Interviewer: The target is a halobacterial output domain-containing protein from Natronococcus, possibly just one domain of it.

Target sequence: MGSEQVIQDVQSYETPTTSVVRAVAELEETDITELEPLYEAIDTNALNVLLDAPGTQIEVTFEYGEYLITVTNGGELTVEECEFTRNPGENPRR

Starting nanobody, numbered sequentially: QVQLQESGGGLVQPGGSLRLSCAASGTIFDIDLVGWYRQAPGKERELVASIDGRGATIYAESVEGRFTISRDNVKNTLYLQMNSLKPEDTAMYYCRDLLTGSWGQGTQVTVSS

Designer: All the structures and binding outcomes here are computed, and none is measured.

Interviewer: The first trial makes two nanobody substitutions, D32Y and R96E. What do the original residues touch?

Designer: D32, in CDR1, hydrogen-bonds to target T15 and N48, while R96, in CDR3, packs against target T33. Predicted affinity falls, so the starting design remains the current lead. The variant has no reliable pose. Tyrosine may crowd a small polar site, but the charge reversal could also contribute.

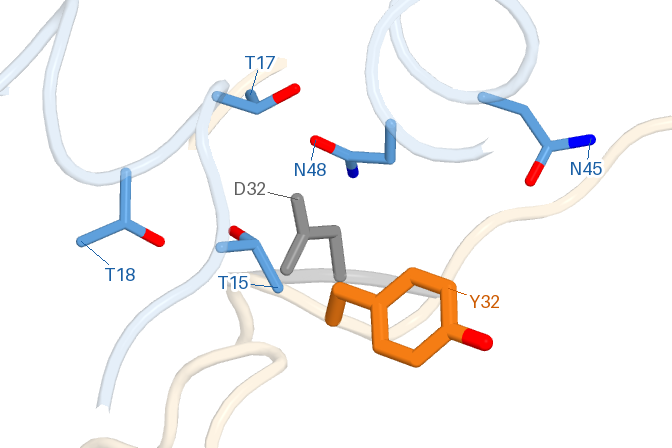
D32Y, overlaid on the earlier pose near target T15 and N48, with the old side chain gray, the new one orange and target residues blue. Throughout, dashed lines are the polar contacts of just the one model drawn; the discussion ignores those that don't recur across predictions.

Interviewer: What about I31F?

Designer: I31, in CDR1, has no stable contact with the target. The variant is predicted to bind better and becomes the current lead. Phenylalanine makes no stable contact either, so the contacts leave the gain unexplained.

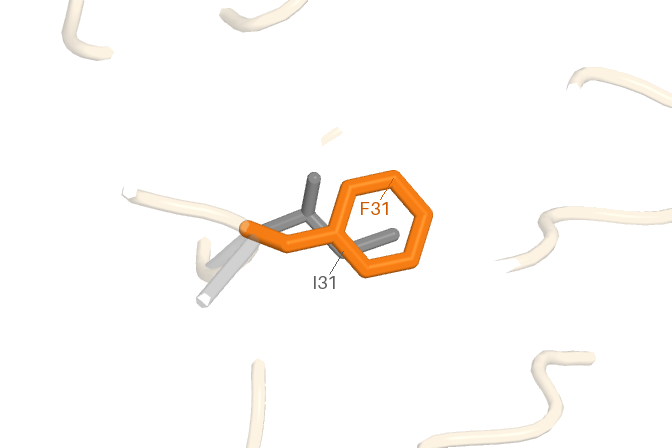
I31F, with no target residue near enough to be drawn.

Interviewer: And T100K, in CDR3?

Designer: T100 rests against target Y39. Predicted affinity rises sharply, and the substitution is kept. Lysine also packs there, perhaps helped by its longer chain and a positive charge facing an acidic target. In the framework, Y37 gains a hydrogen bond to target D31, and W103 now meets target T33.

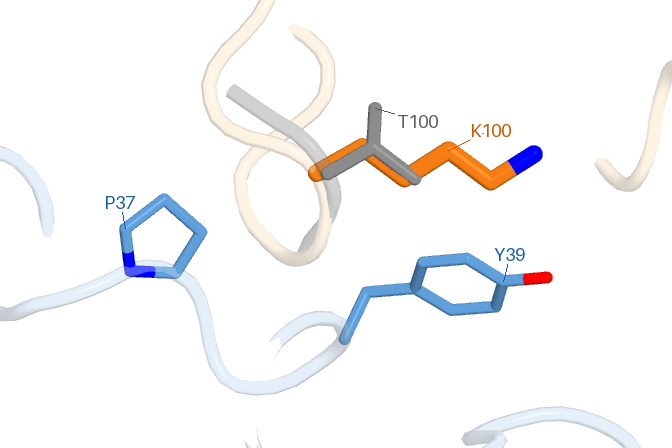
T100K beside target P37 and Y39.

Interviewer: The next trial combines L33I, R54K and L98I.

Designer: L33 packs on target T18, and L98 on target I32. R54, in CDR2, hydrogen-bonds to the backbone of target S12 and E14 and forms a salt bridge with target D52. The combination is expected to reduce affinity greatly and is dropped. Both isoleucines merely graze the target, and lysine loses the salt bridge and the E14 bond. Any of these losses could matter.

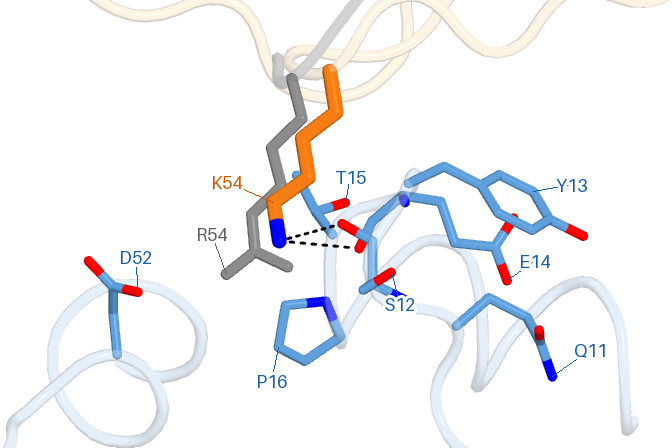
R54K among target S12, E14 and D52.

Interviewer: How do D30S and R96N fare?

Designer: D30 only brushes target N45, and R96 lies against target T33. Predicted affinity rises, making this the current lead. Serine has no stable contact and asparagine scarcely reaches T33, so no new interaction accounts for the gain.

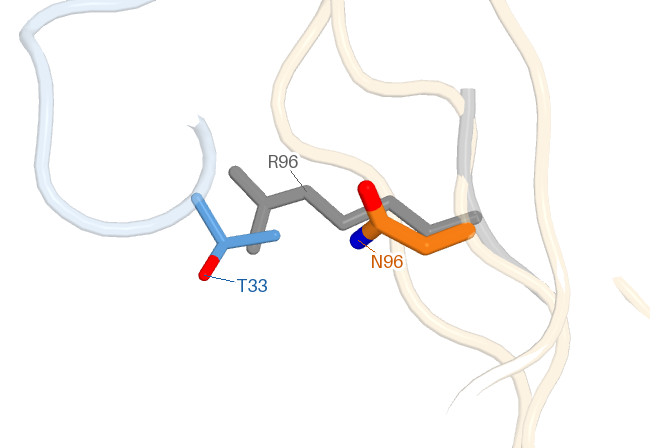
R96N near target T33.

Interviewer: What happens with L99V?

Designer: L99, in CDR3, packs against target V21, L38 and T44, and its backbone hydrogen-bonds to that of target L38 and Y39. The variant is predicted to bind far worse and is set aside. Valine keeps the backbone bonds but loses the packing on L38. One carbon smaller, it probably underfills this pocket.

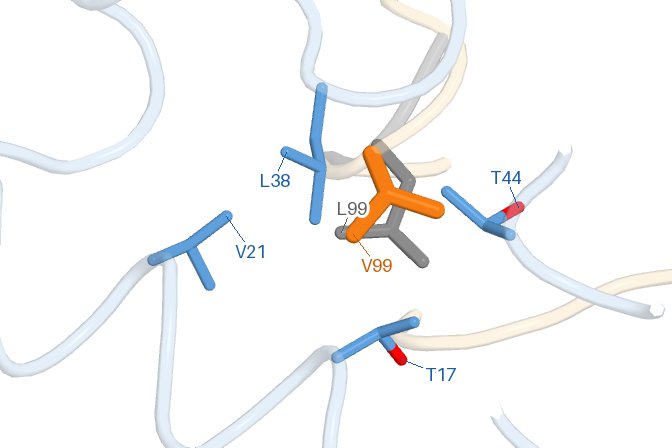
L99V with target V21, L38 and T44.

Interviewer: And L99H?

Designer: This replaces the same leucine, set among target V21, L38 and T44. Predicted affinity falls steeply, so leucine stays. No dependable pose emerges, and a flat, polar ring plausibly suits this largely nonpolar pocket poorly.

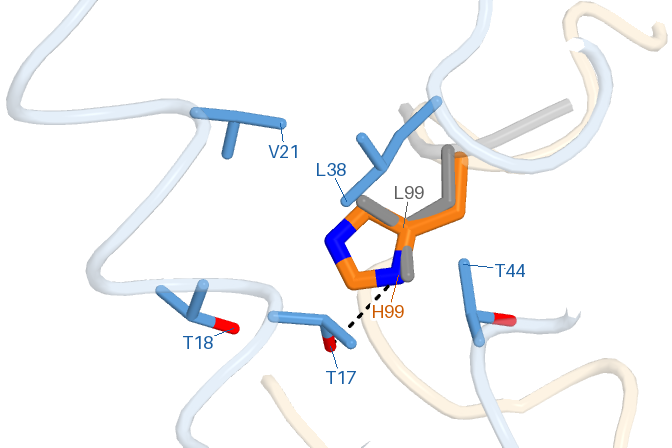
L99H near target V21, L38 and T44.

Interviewer: What about D32Y, L98Y and L99Y together?

Designer: In the current lead, D32 hydrogen-bonds to target T15, T17 and N48, L98 packs on target I32 and T33, and L99 occupies its pocket. The trio is expected to reduce affinity severely and is rejected. Its pose is uncertain. Three large rings may crowd the interface, though none can be singled out.

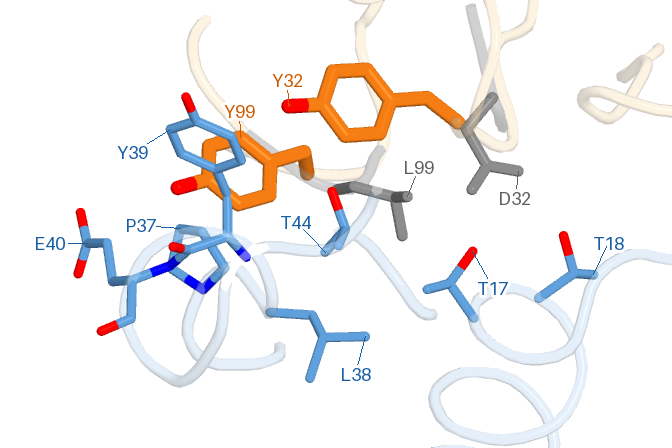
L99Y and D32Y, overlaid on the earlier pose near target T17, L38 and T44.

Interviewer: Next come D32E, G53N and N96E.

Designer: D32 has those same three hydrogen-bond partners, while G53 skims target T15 and N96 skims target T33. This variant is predicted to bind much worse and is discarded. Glutamate at 32 bonds to target T44 and the N45 backbone instead, and nanobody Y37 loses its contacts with target D31 and T33. The nanobody may have shifted, and the added negative charge could be unwelcome too.

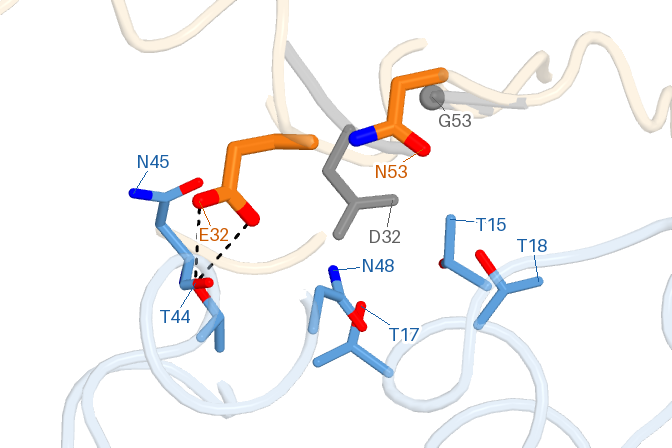
D32E and G53N near target T15, T44 and N45.

Interviewer: How about V34M, I58E and L99I?

Designer: Neither V34 nor I58 has a lasting target contact, and L99 sits against target V21, L38 and T44. Predicted affinity rises, and all three enter the current lead. E58, in CDR2, forms a salt bridge with target R22. I99 keeps the backbone bonds and packs on target T17, V21 and T44, while M34 makes no stable contact. Nanobody F31 now reaches target N45, although D32 loses its bonds to target T15 and T17. The salt bridge is a plausible contributor, but its effect isn't isolated.

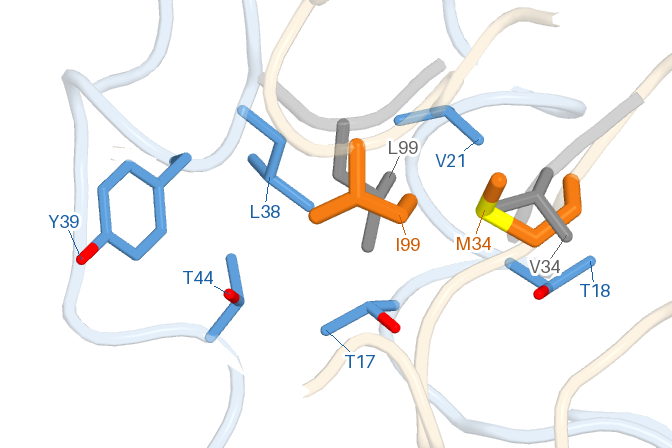
L99I and V34M, with target T17, V21 and T44.

Interviewer: What does L33G do?

Designer: L33, in CDR1, packs against target T18. The substitution is expected to reduce affinity, so leucine remains. Glycine hardly reaches T18, probably leaving a gap and a more flexible loop.

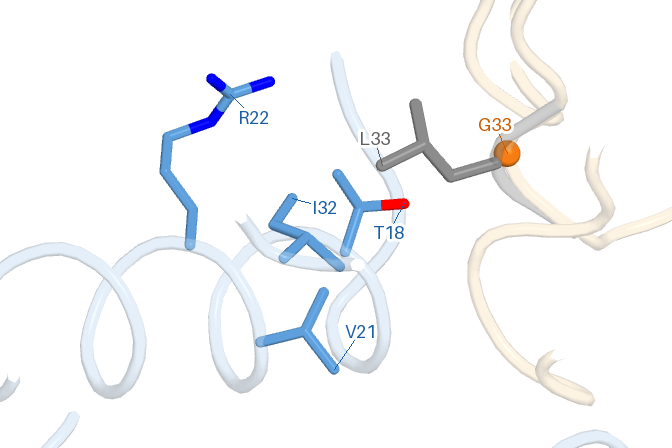
L33G near target T18 and I32.

Interviewer: And L33M with L98I and I99F?

Designer: L33 meets target T18, L98 meets target I32, and I99 lies among target T17, V21 and T44. Predicted affinity falls, leaving the current lead unchanged. Yet methionine adds target I32, I98 keeps its contact, and phenylalanine adds target T18 and L38. The contacts don't explain the loss, and touching more residues need not mean fitting better.

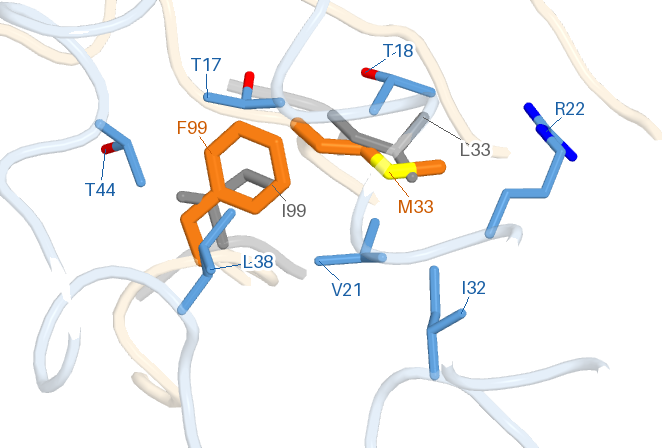
I99F and L33M among target T18, V21, I32 and L38.

Interviewer: The next trial pairs D52H with I99L.

Designer: The nanobody's D52, in CDR2, hydrogen-bonds to target T15 and T18, and I99 packs on target T17, V21 and T44. The pair is predicted to bind worse and isn't kept. Leucine preserves the contacts at 99, whereas histidine trades both threonines for a hydrogen bond to target R22. That points toward D52H, though only by inference.

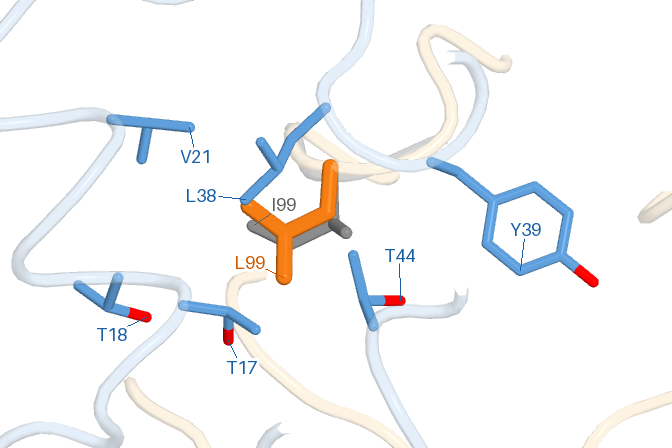
I99L with target T17, V21 and T44.

Interviewer: What about R54Y alone?

Designer: R54 packs along target Y13, E14 and T15, besides making its backbone bonds and its salt bridge with target D52. Predicted affinity is about the same, and the current lead stands. Tyrosine loses the backbone bonds but keeps the packing and hydrogen-bonds to target D52, suggesting that a positive charge is dispensable here.

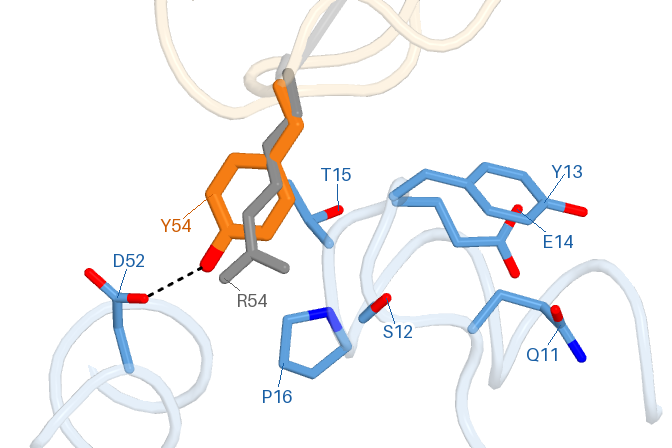
R54Y beside target Y13, E14, T15 and D52.

Interviewer: How do L98M, I99E and G101Q fare?

Designer: L98 rests on target I32, I99 fills its pocket, and G101 grazes target P37. Predicted affinity falls a long way, and the set is dropped. Methionine keeps its contact, and glutamine bonds to the backbone of target I32 and L35. Glutamate bonds to target T17 and T44 but loses the packing on V21. Burying its charge may cost more than those bonds repay, although three residues change at once.

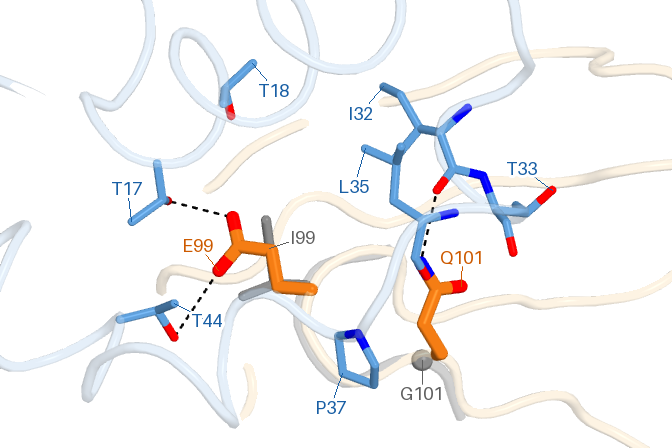
I99E and G101Q near target T17, I32, L35 and T44.

Interviewer: And L33K, R54Y and E58Q?

Designer: L33 packs on target T18, while R54 and E58 form salt bridges with target D52 and R22, respectively. This is expected to reduce affinity greatly, so the current lead holds. No trustworthy pose results. Since R54Y alone changes little, suspicion falls on lysine at a packing position or on removing the charge that pairs with R22.

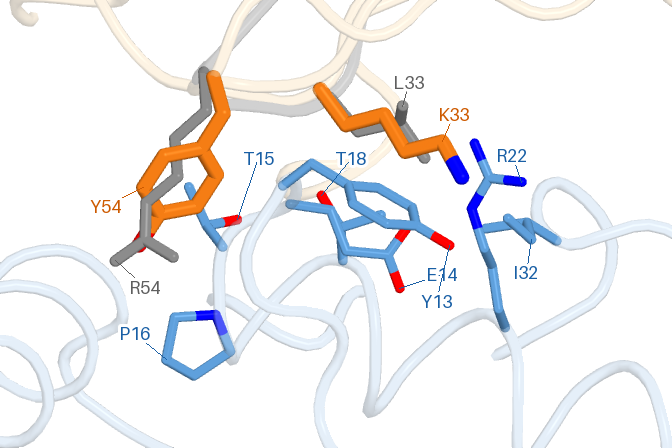
R54Y and L33K, overlaid on the earlier pose near target E14, T18 and R22.

Interviewer: What about F31Y, I99V and K100Y?

Designer: F31 packs on target N45 and V49, I99 on target T17, V21 and T44, and K100 on target Y39. The variant is predicted to bind far worse and is rejected. Y31 has no stable contact, valine loses V21, and Y100 still meets Y39. Valine may again be too small, though either tyrosine could contribute.

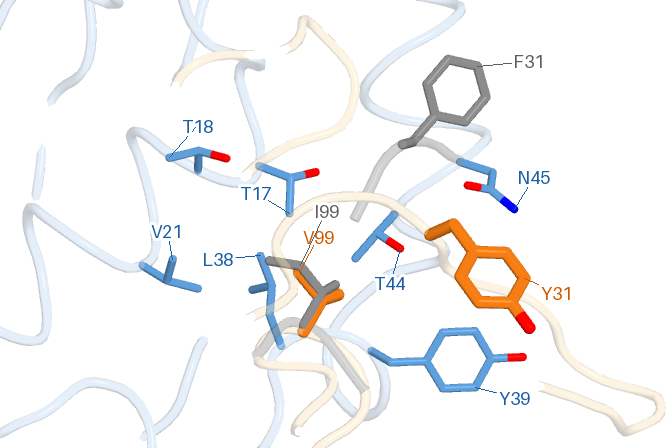
I99V and F31Y near target V21, T44 and N45.

Interviewer: Which design is best overall?

Designer: The one from the tenth trial, carrying D30S, I31F, V34M, I58E, R96N, L99I and T100K. It is predicted to bind far better than the start, and its interface is modelled with confidence.

Final sequence: QVQLQESGGGLVQPGGSLRLSCAASGTIFSFDLMGWYRQAPGKERELVASIDGRGATEYAESVEGRFTISRDNVKNTLYLQMNSLKPEDTAMYYCNDLIKGSWGQGTQVTVSS

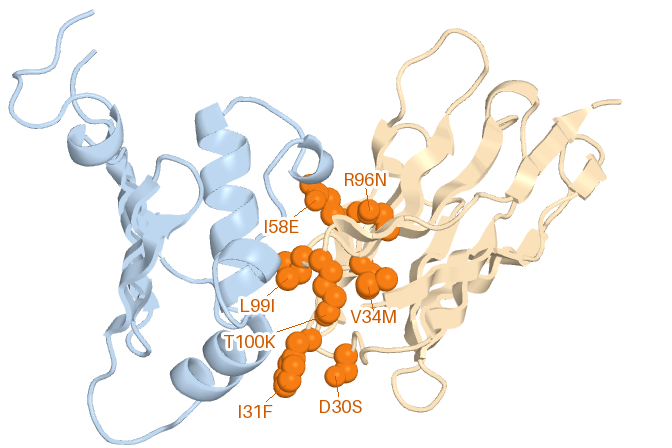
The final complex, with the target pale blue, the nanobody pale orange and the substituted side chains as orange spheres.

Interviewer: What does this target want from a binder?

Designer: The predictions favor leucine or isoleucine at nanobody position 99, packed against target V21 and T44, with backbone bonds to target L38 and Y39. They favor lysine at 100 against target Y39, phenylalanine at 31 near target N45 and V49, and leucine at 33 on target T18. Position 54 accepts arginine or tyrosine, each able to lie along target Y13 to T15 and reach target D52. Framework Y37 and W103 add packing on target T33.

With less certainty, because they change only in combinations, the predictions favor aspartate at 32 and 52 near the target's polar residues, glutamate at 58 opposite target R22, and leucine at 98 on target I32. The clearest things to avoid are valine or histidine at 99 and glycine at 33, and the combined trials also caution against aromatic or charged side chains at 99.